Scientist: The target is the asymmetrical bis(5'-nucleosyl)-tetraphosphatase from Bacillota, possibly just one domain of it.

Target sequence: MRYEKSCGAVVFRQIGETWHVLLIRHERGHHISFPKGHVEPGENERQTAEREVLEETGIRVSVDMRFRAENRYMARPDVEKLVVFFVGIAGDQEPVAQQGEVAVAEWVDVDQAFERLTYEHDRRILRRALRYVRKGIAK

Starting minibinder: SLEILEERKEIAEAMQEEIKEIQRERAARVLEIQAEVRENAGGLSPEEVEEILNAIVEGYNQKQQEYSQLYDILQNMIDDLEQMYEEELAALQ

Structure prediction before any mutation:
């Protein structure tokens, strides 16, 4: 079994009483998901998540690691992938999609985000993350 | 009443641990199945073997998603119990 590991974050912005979540649409495959990417040599999970959010979307965020969601799946025969997500609150920032990798980076109203996410596991993660930040625990 | 909340939380956590054990057992089993497919692949093209292996991966991932959904339901219950515990504790002060 070969192993791959990526880290990312479910990044929120609150506008009035409405929550928005940072989503990307990938250039390749056109799927809609949270920003994430592979762990680089010498990085821990926090460093990877914050770097990938910044690289893919231009959003600067400090993640709250007290929230941790994992998605573990077999990406292809003999390859298991682990994706770890934390949460963050970004405040008043506008995203800029990473040229060549990300087609669209945008704040999406969370009710719409449930419909727009490509994968069911991302919807489950969003549900947990939204519940977490609504309790006012996320930083 | 704090004791009851703790007990309910412990039960939910034990169920989560059982789900993770099932997922680990299924991961180990899928590797055995893949090895059997490769070992017994005589007469099949490499492309045919890959199609079989991909179908096995699809079935594995679908079932693991179902278990992960149950895990998340239990996590929501745990989060609720933790909130109730904190509220009860604050009311005692």
């Amino acid at each position: 079994m070969r192993y791959e590991k990526s880290c990312g974050a479910v990044v929120f912005r609150q506008i009035g009483e409405t929550w928005h979540v940072l989503l990307i649409r990938h250039e390749r495959g056109h799927h809609i998901s949270f920003p994430k990417g592979h762990v680089e040599p010498g990085e821990n999970e926090r460093q990877t998540a914050e770097r990938e959010v910044l690289e893919e979307t231009g959003i600067r965020v400090s993640v709250d690691m007290r929230f941790r969601a994992e998605n573990r799946y077999m990406a292809r025969p003999d390859v298991e992938k682990l994706v770890v997500f934390f949460v963050g609150i970004a405040g008043d920032q506008e995203p800029v999609a990473q040229q060549g990798e990300v087609a669209v980076a945008e704040w999406v109203d969370v009710d719409q985000a449930f419909e727009r996410l490509t994968y069911e596991h991302d919807r489950r993660i969003l549900r947990r993350a939204l519940r977490y930040v609504r309790k006012g625990i996320a930083k | 009443s704090l004791e009851i909340l703790e007990e309910r939380k412990e039960i939910a956590e034990a169920m989560q641990e059982e789900i993770k054990e099932i997922q680990r057992e299924r991961a180990a089993r899928v590797l055995e199945i893949q090895a059997e497919v490769r070992e017994n692949a005589g007469g099949l093209s490499p492309e045919e073997v890959e199609e079989i292996l991909n179908a096995i991966v699809e079935g594995y991932n679908q079932k693991q998603q179902e278990y992960s959904q149950l895990y998340d339901i239990l996590q929501n219950m745990i989060d609720d119990l933790e909130q109730m515990y904190e509220e009860e504790l604050a009311a005692l002060q």

Where does the binder sit?

Colleague: Against target strands and a loop around M74 and P77, and along a neighbouring helix bearing R124, R128 and R131. All structures and outcomes here are computed, and none has been checked by experiment.

Scientist: The starting design is our reference, and any mutation that improves on it is carried forward. What does Q34K do, in the binder's first helix?

Colleague: Q34 only grazes the target's M74, P77 and D78. Lysine is predicted to be severely damaging, leaving no reliable pose. Despite the nearby aspartate, a charge may sit badly beside methionine and proline.

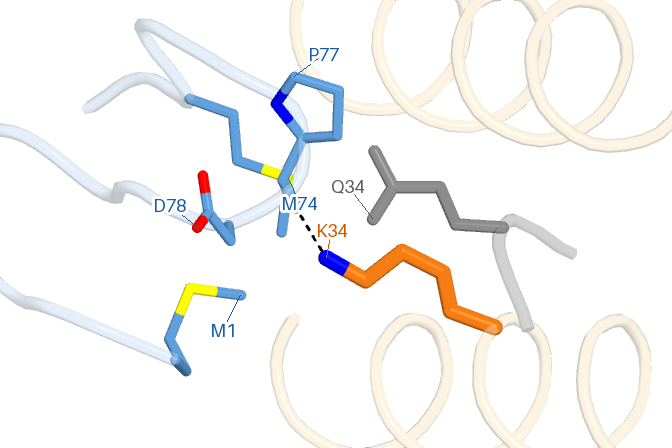
Q34K near the target's M1, M74, P77 and D78, with the old side chain gray, the new one orange and target residues blue. Dashes in these pictures mark polar contacts in a single prediction; the description keeps to bonds found in a majority of the models.

Scientist: And N76H, in the second helix?

Colleague: Binder N76 lies against the target's R131, hydrogen bonding through both side chain and backbone. The modelled interface deteriorates sharply, and the binder's placement becomes uncertain. Perhaps the ring is too bulky there.

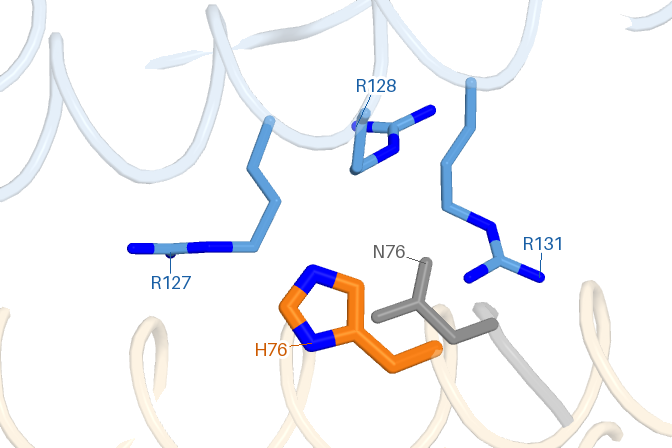
N76H beside the target's R127, R128 and R131.

Scientist: Binder D80 forms a salt bridge with that same arginine. What about D80L?

Colleague: It is expected to be a much weaker binder, with no dependable pose. Leucine cannot pair with the charge of R131, which probably accounts for the loss.

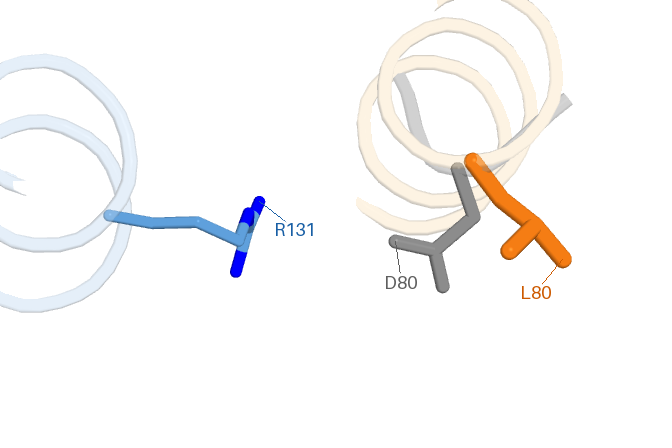
D80L beside the target's R131.

Scientist: Binder Q69 rests against the target's R124. How does Q69E fare?

Colleague: It is predicted to be advantageous and becomes the reference. E69 only brushes R124, so direct contacts don't explain the gain. A negative charge may simply suit this arginine-rich helix.

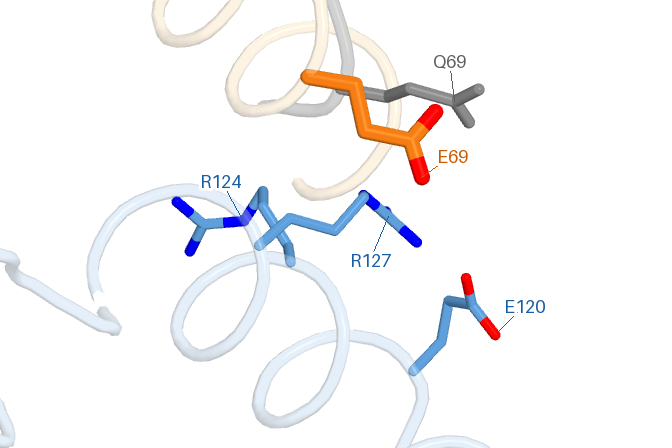
Q69E among the target's E120, R124 and R127.

Scientist: What happens with N76D, replacing the binder asparagine that bonds to R131?

Colleague: The modelled interface deteriorates. D76 makes salt bridges with the target's R127 and R131, but binder D72 stops packing against R124. The new charge pairs may come at the expense of neighbouring fit.

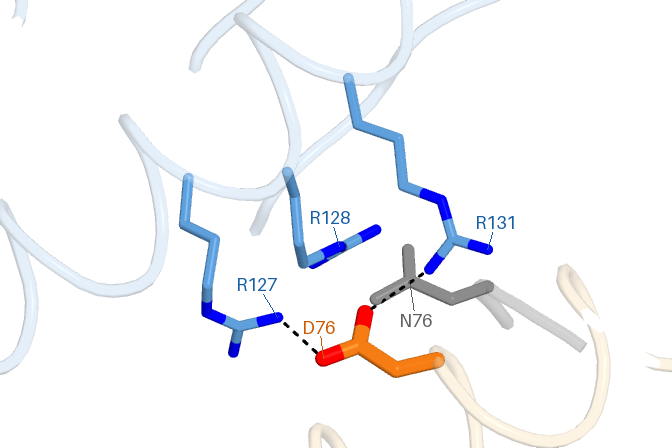
N76D facing the target's R127, R128 and R131.

Scientist: Binder Q65 makes glancing contact with the target's H121 and R124. What of Q65I?

Colleague: That is predicted to be strongly damaging. Isoleucine keeps no lasting contact with the target. A branched, nonpolar side chain may be ill suited to these polar neighbours, though such light contacts hardly explain so large a loss.

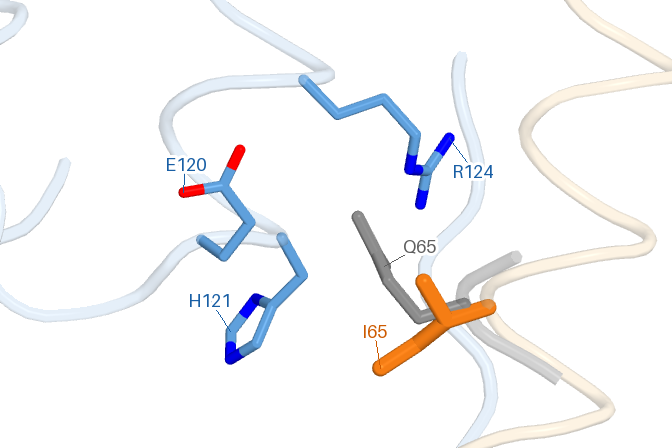
Q65I near the target's E120, H121 and R124.

Scientist: And S68F, where the binder's serine sits against R124?

Colleague: The modelled interface improves greatly, and S68F joins Q69E in the reference. Phenylalanine keeps the R124 contact and reaches E70, N71 and R72 on the target strand. Its ring probably fills space between strand and helix that serine left empty, outweighing a lost side-chain hydrogen bond from binder N76 to R131.

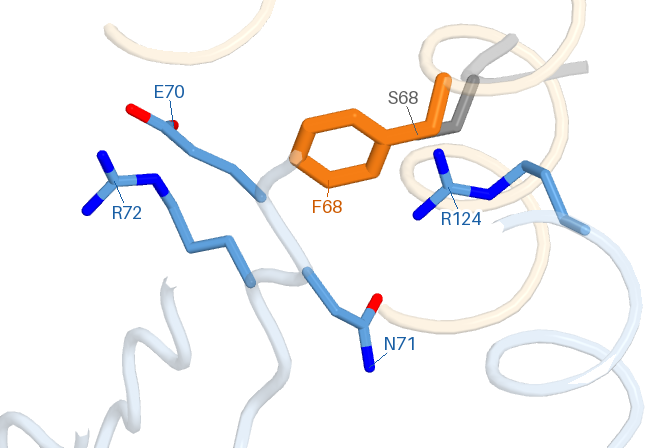
S68F with the target's E70, N71, R72 and R124.

Scientist: What does N61D do?

Colleague: Binder N61 nestles against the target's Y73 and M74 and hydrogen bonds to the M74 backbone. The variant is expected to be a far weaker binder and has no trustworthy pose. Aspartate is similar in shape, but charged and unable to donate a hydrogen bond, so the amide probably matters.

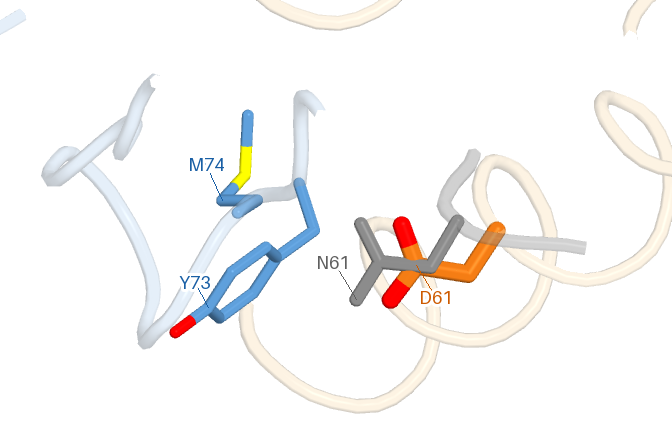
N61D laid onto the reference pose, beside the target's Y73 and M74.

Scientist: Binder E51, also in the second helix, has no regular contact with the target. What about E51A?

Colleague: It is predicted to be tolerated, with essentially no change, so the reference stands. Alanine makes no consistent contact either, as fits a position away from the interface.

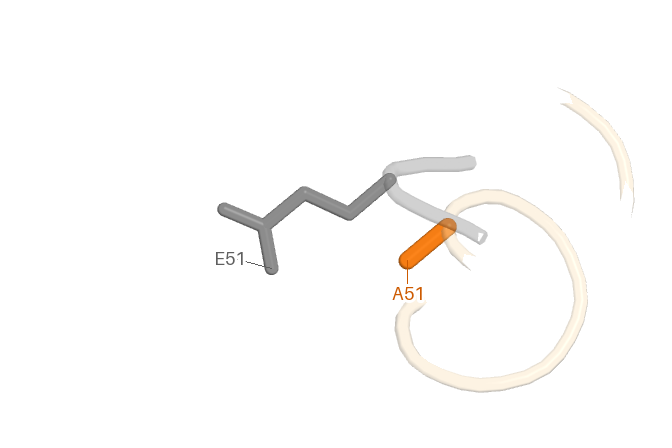
E51A, with no target residue close enough to be drawn.

Scientist: And F68W, replacing the binder ring that touches E70, N71, R72 and R124?

Colleague: The modelled interface is about as good as before, and F68 stays. Tryptophan keeps those contacts and adds a hydrogen bond to the target's R72 backbone, while binder Q34 gains one to the D78 backbone. Aromatic packing, which either ring supplies, seems to be what counts.

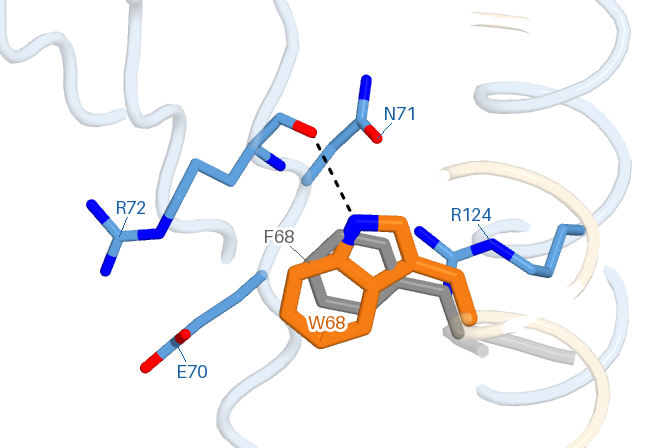
F68W with the target's E70, N71, R72 and R124.

Scientist: How does N61E fare, in place of the binder amide that meets Y73 and M74?

Colleague: The modelled interface deteriorates badly, with no credible placement. Glutamate presumably shares aspartate's inability to donate the backbone hydrogen bond, and is longer too.

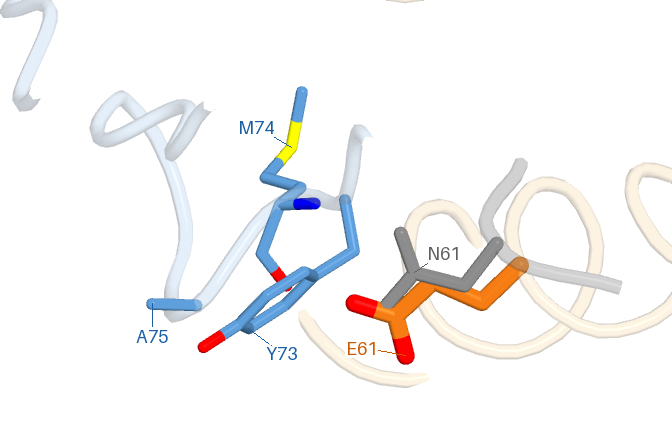
N61E laid onto the reference pose, near the target's Y73, M74 and A75.

Scientist: And N61W, at that same contact?

Colleague: It is predicted to be very damaging, again without a settled pose. Tryptophan is neutral but probably too large. Together, the three replacements suggest a snug site needing a small, neutral hydrogen-bond donor.

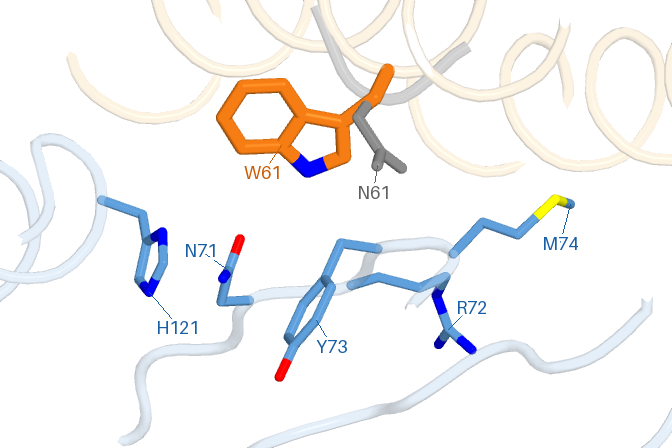
N61W laid onto the reference pose, among the target's N71, R72, Y73, M74 and H121.

Scientist: Binder Q64 just reaches the target's R72. What comes of Q64N?

Colleague: It is predicted to be tolerated, without any real gain, and is not kept. The shorter amide hydrogen bonds to the R72 backbone, perhaps merely replacing bonds that water would make.

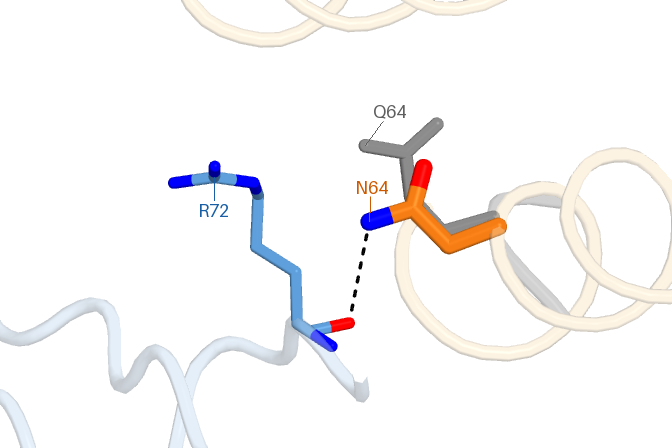
Q64N beside the target's R72.

Scientist: What about Q34H, where the binder's glutamine skims M74, P77 and D78?

Colleague: This is expected to be a weaker binder. Histidine leans on the target's P77 and hydrogen bonds to its backbone. Elsewhere, binder D79 gains a backbone hydrogen bond to K135, and binder R38 loses its salt bridge with D78. The contacts give no clear cause, though a stiff, polar ring may fit this patch poorly.

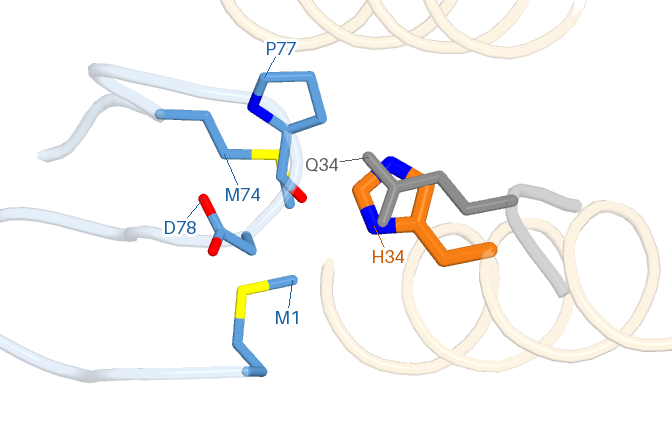
Q34H near the target's M1, M74, P77 and D78.

Scientist: And Q34M, replacing that same lightly engaged glutamine?

Colleague: The modelled interface improves, making this the reference. Methionine packs against both M74 and P77 of the target, and binder D79 now rests against K135. The bridge from R38 to D78 disappears here too, so it seems dispensable. A flexible, nonpolar chain probably matches this hydrophobic patch better than lysine or histidine does.

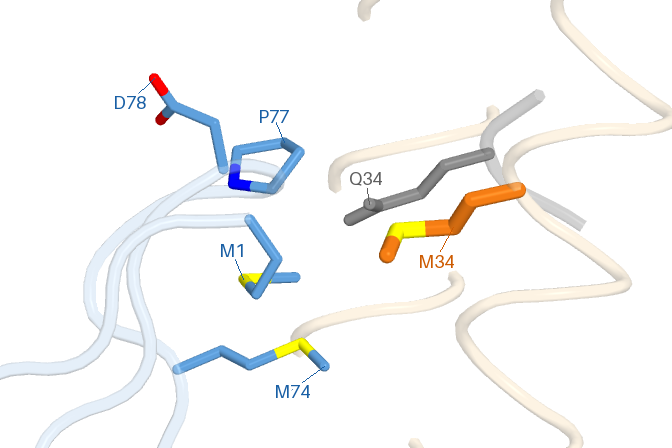
Q34M near the target's M1, M74, P77 and D78.

Scientist: Binder K20, in the first helix, has no persistent target contact. What does K20R do?

Colleague: The modelled interface is essentially unchanged, and the reference stays. Arginine finds no steady partner either, and binder D79 slips away from K135. Exchanging positive side chains outside the contact area likely matters little.

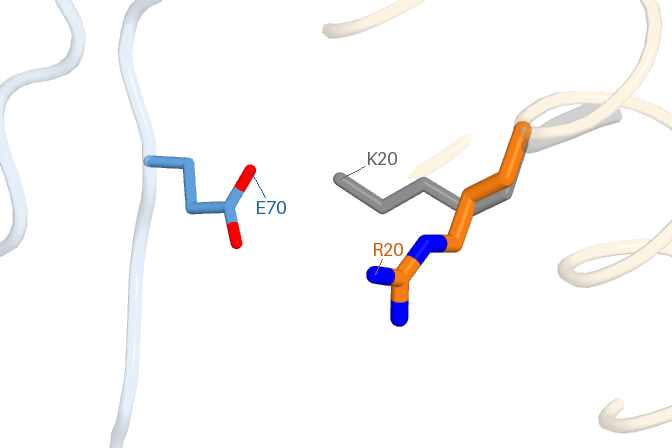
K20R with the target's E70.

Scientist: Which design is best overall?

Colleague: The one carrying Q34M+S68F+Q69E. It is expected to be a much stronger binder than the starting design, and its interface is predicted with confidence.

Final sequence: SLEILEERKEIAEAMQEEIKEIQRERAARVLEIMAEVRENAGGLSPEEVEEILNAIVEGYNQKQQEYFELYDILQNMIDDLEQMYEEELAALQ

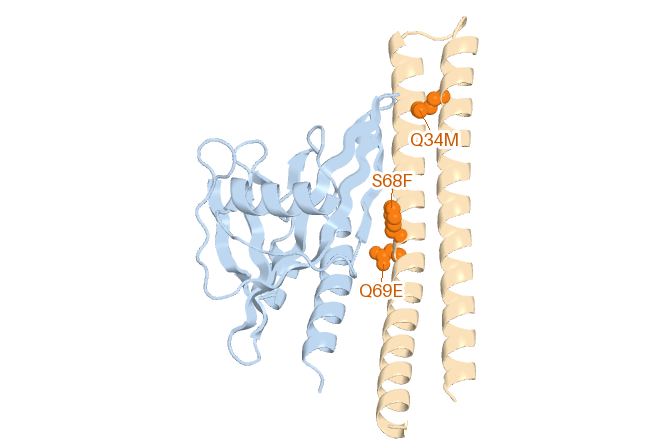
The whole final complex, with the target pale blue, the binder pale orange and the side chains that differ from the start as orange spheres.

Scientist: So what does this target want from a binder?

Colleague: The predictions favor nonpolar cover for the target's M74 and P77, supplied by binder V30, M34, L53, V57 and Y60. They favor asparagine at binder position 61, bonded to the M74 backbone, and an aromatic ring at 68, between the target's strand and R124.

Along the target's basic helix, they favor well-placed acids. In the final model, binder E69 pairs with R127 despite lying near the target's E120, D72 pairs with R124 and R128, and D80 with R131 and K135. Binder Q65 against H121 and N76 against R131 are best left as neutral amides.

The changes to avoid on the binder are lysine or histidine at 34, acids or bulk at 61, isoleucine at 65, histidine or aspartate at 76, and leucine at 80. An extra hydrogen bond or salt bridge does not by itself bring a predicted gain.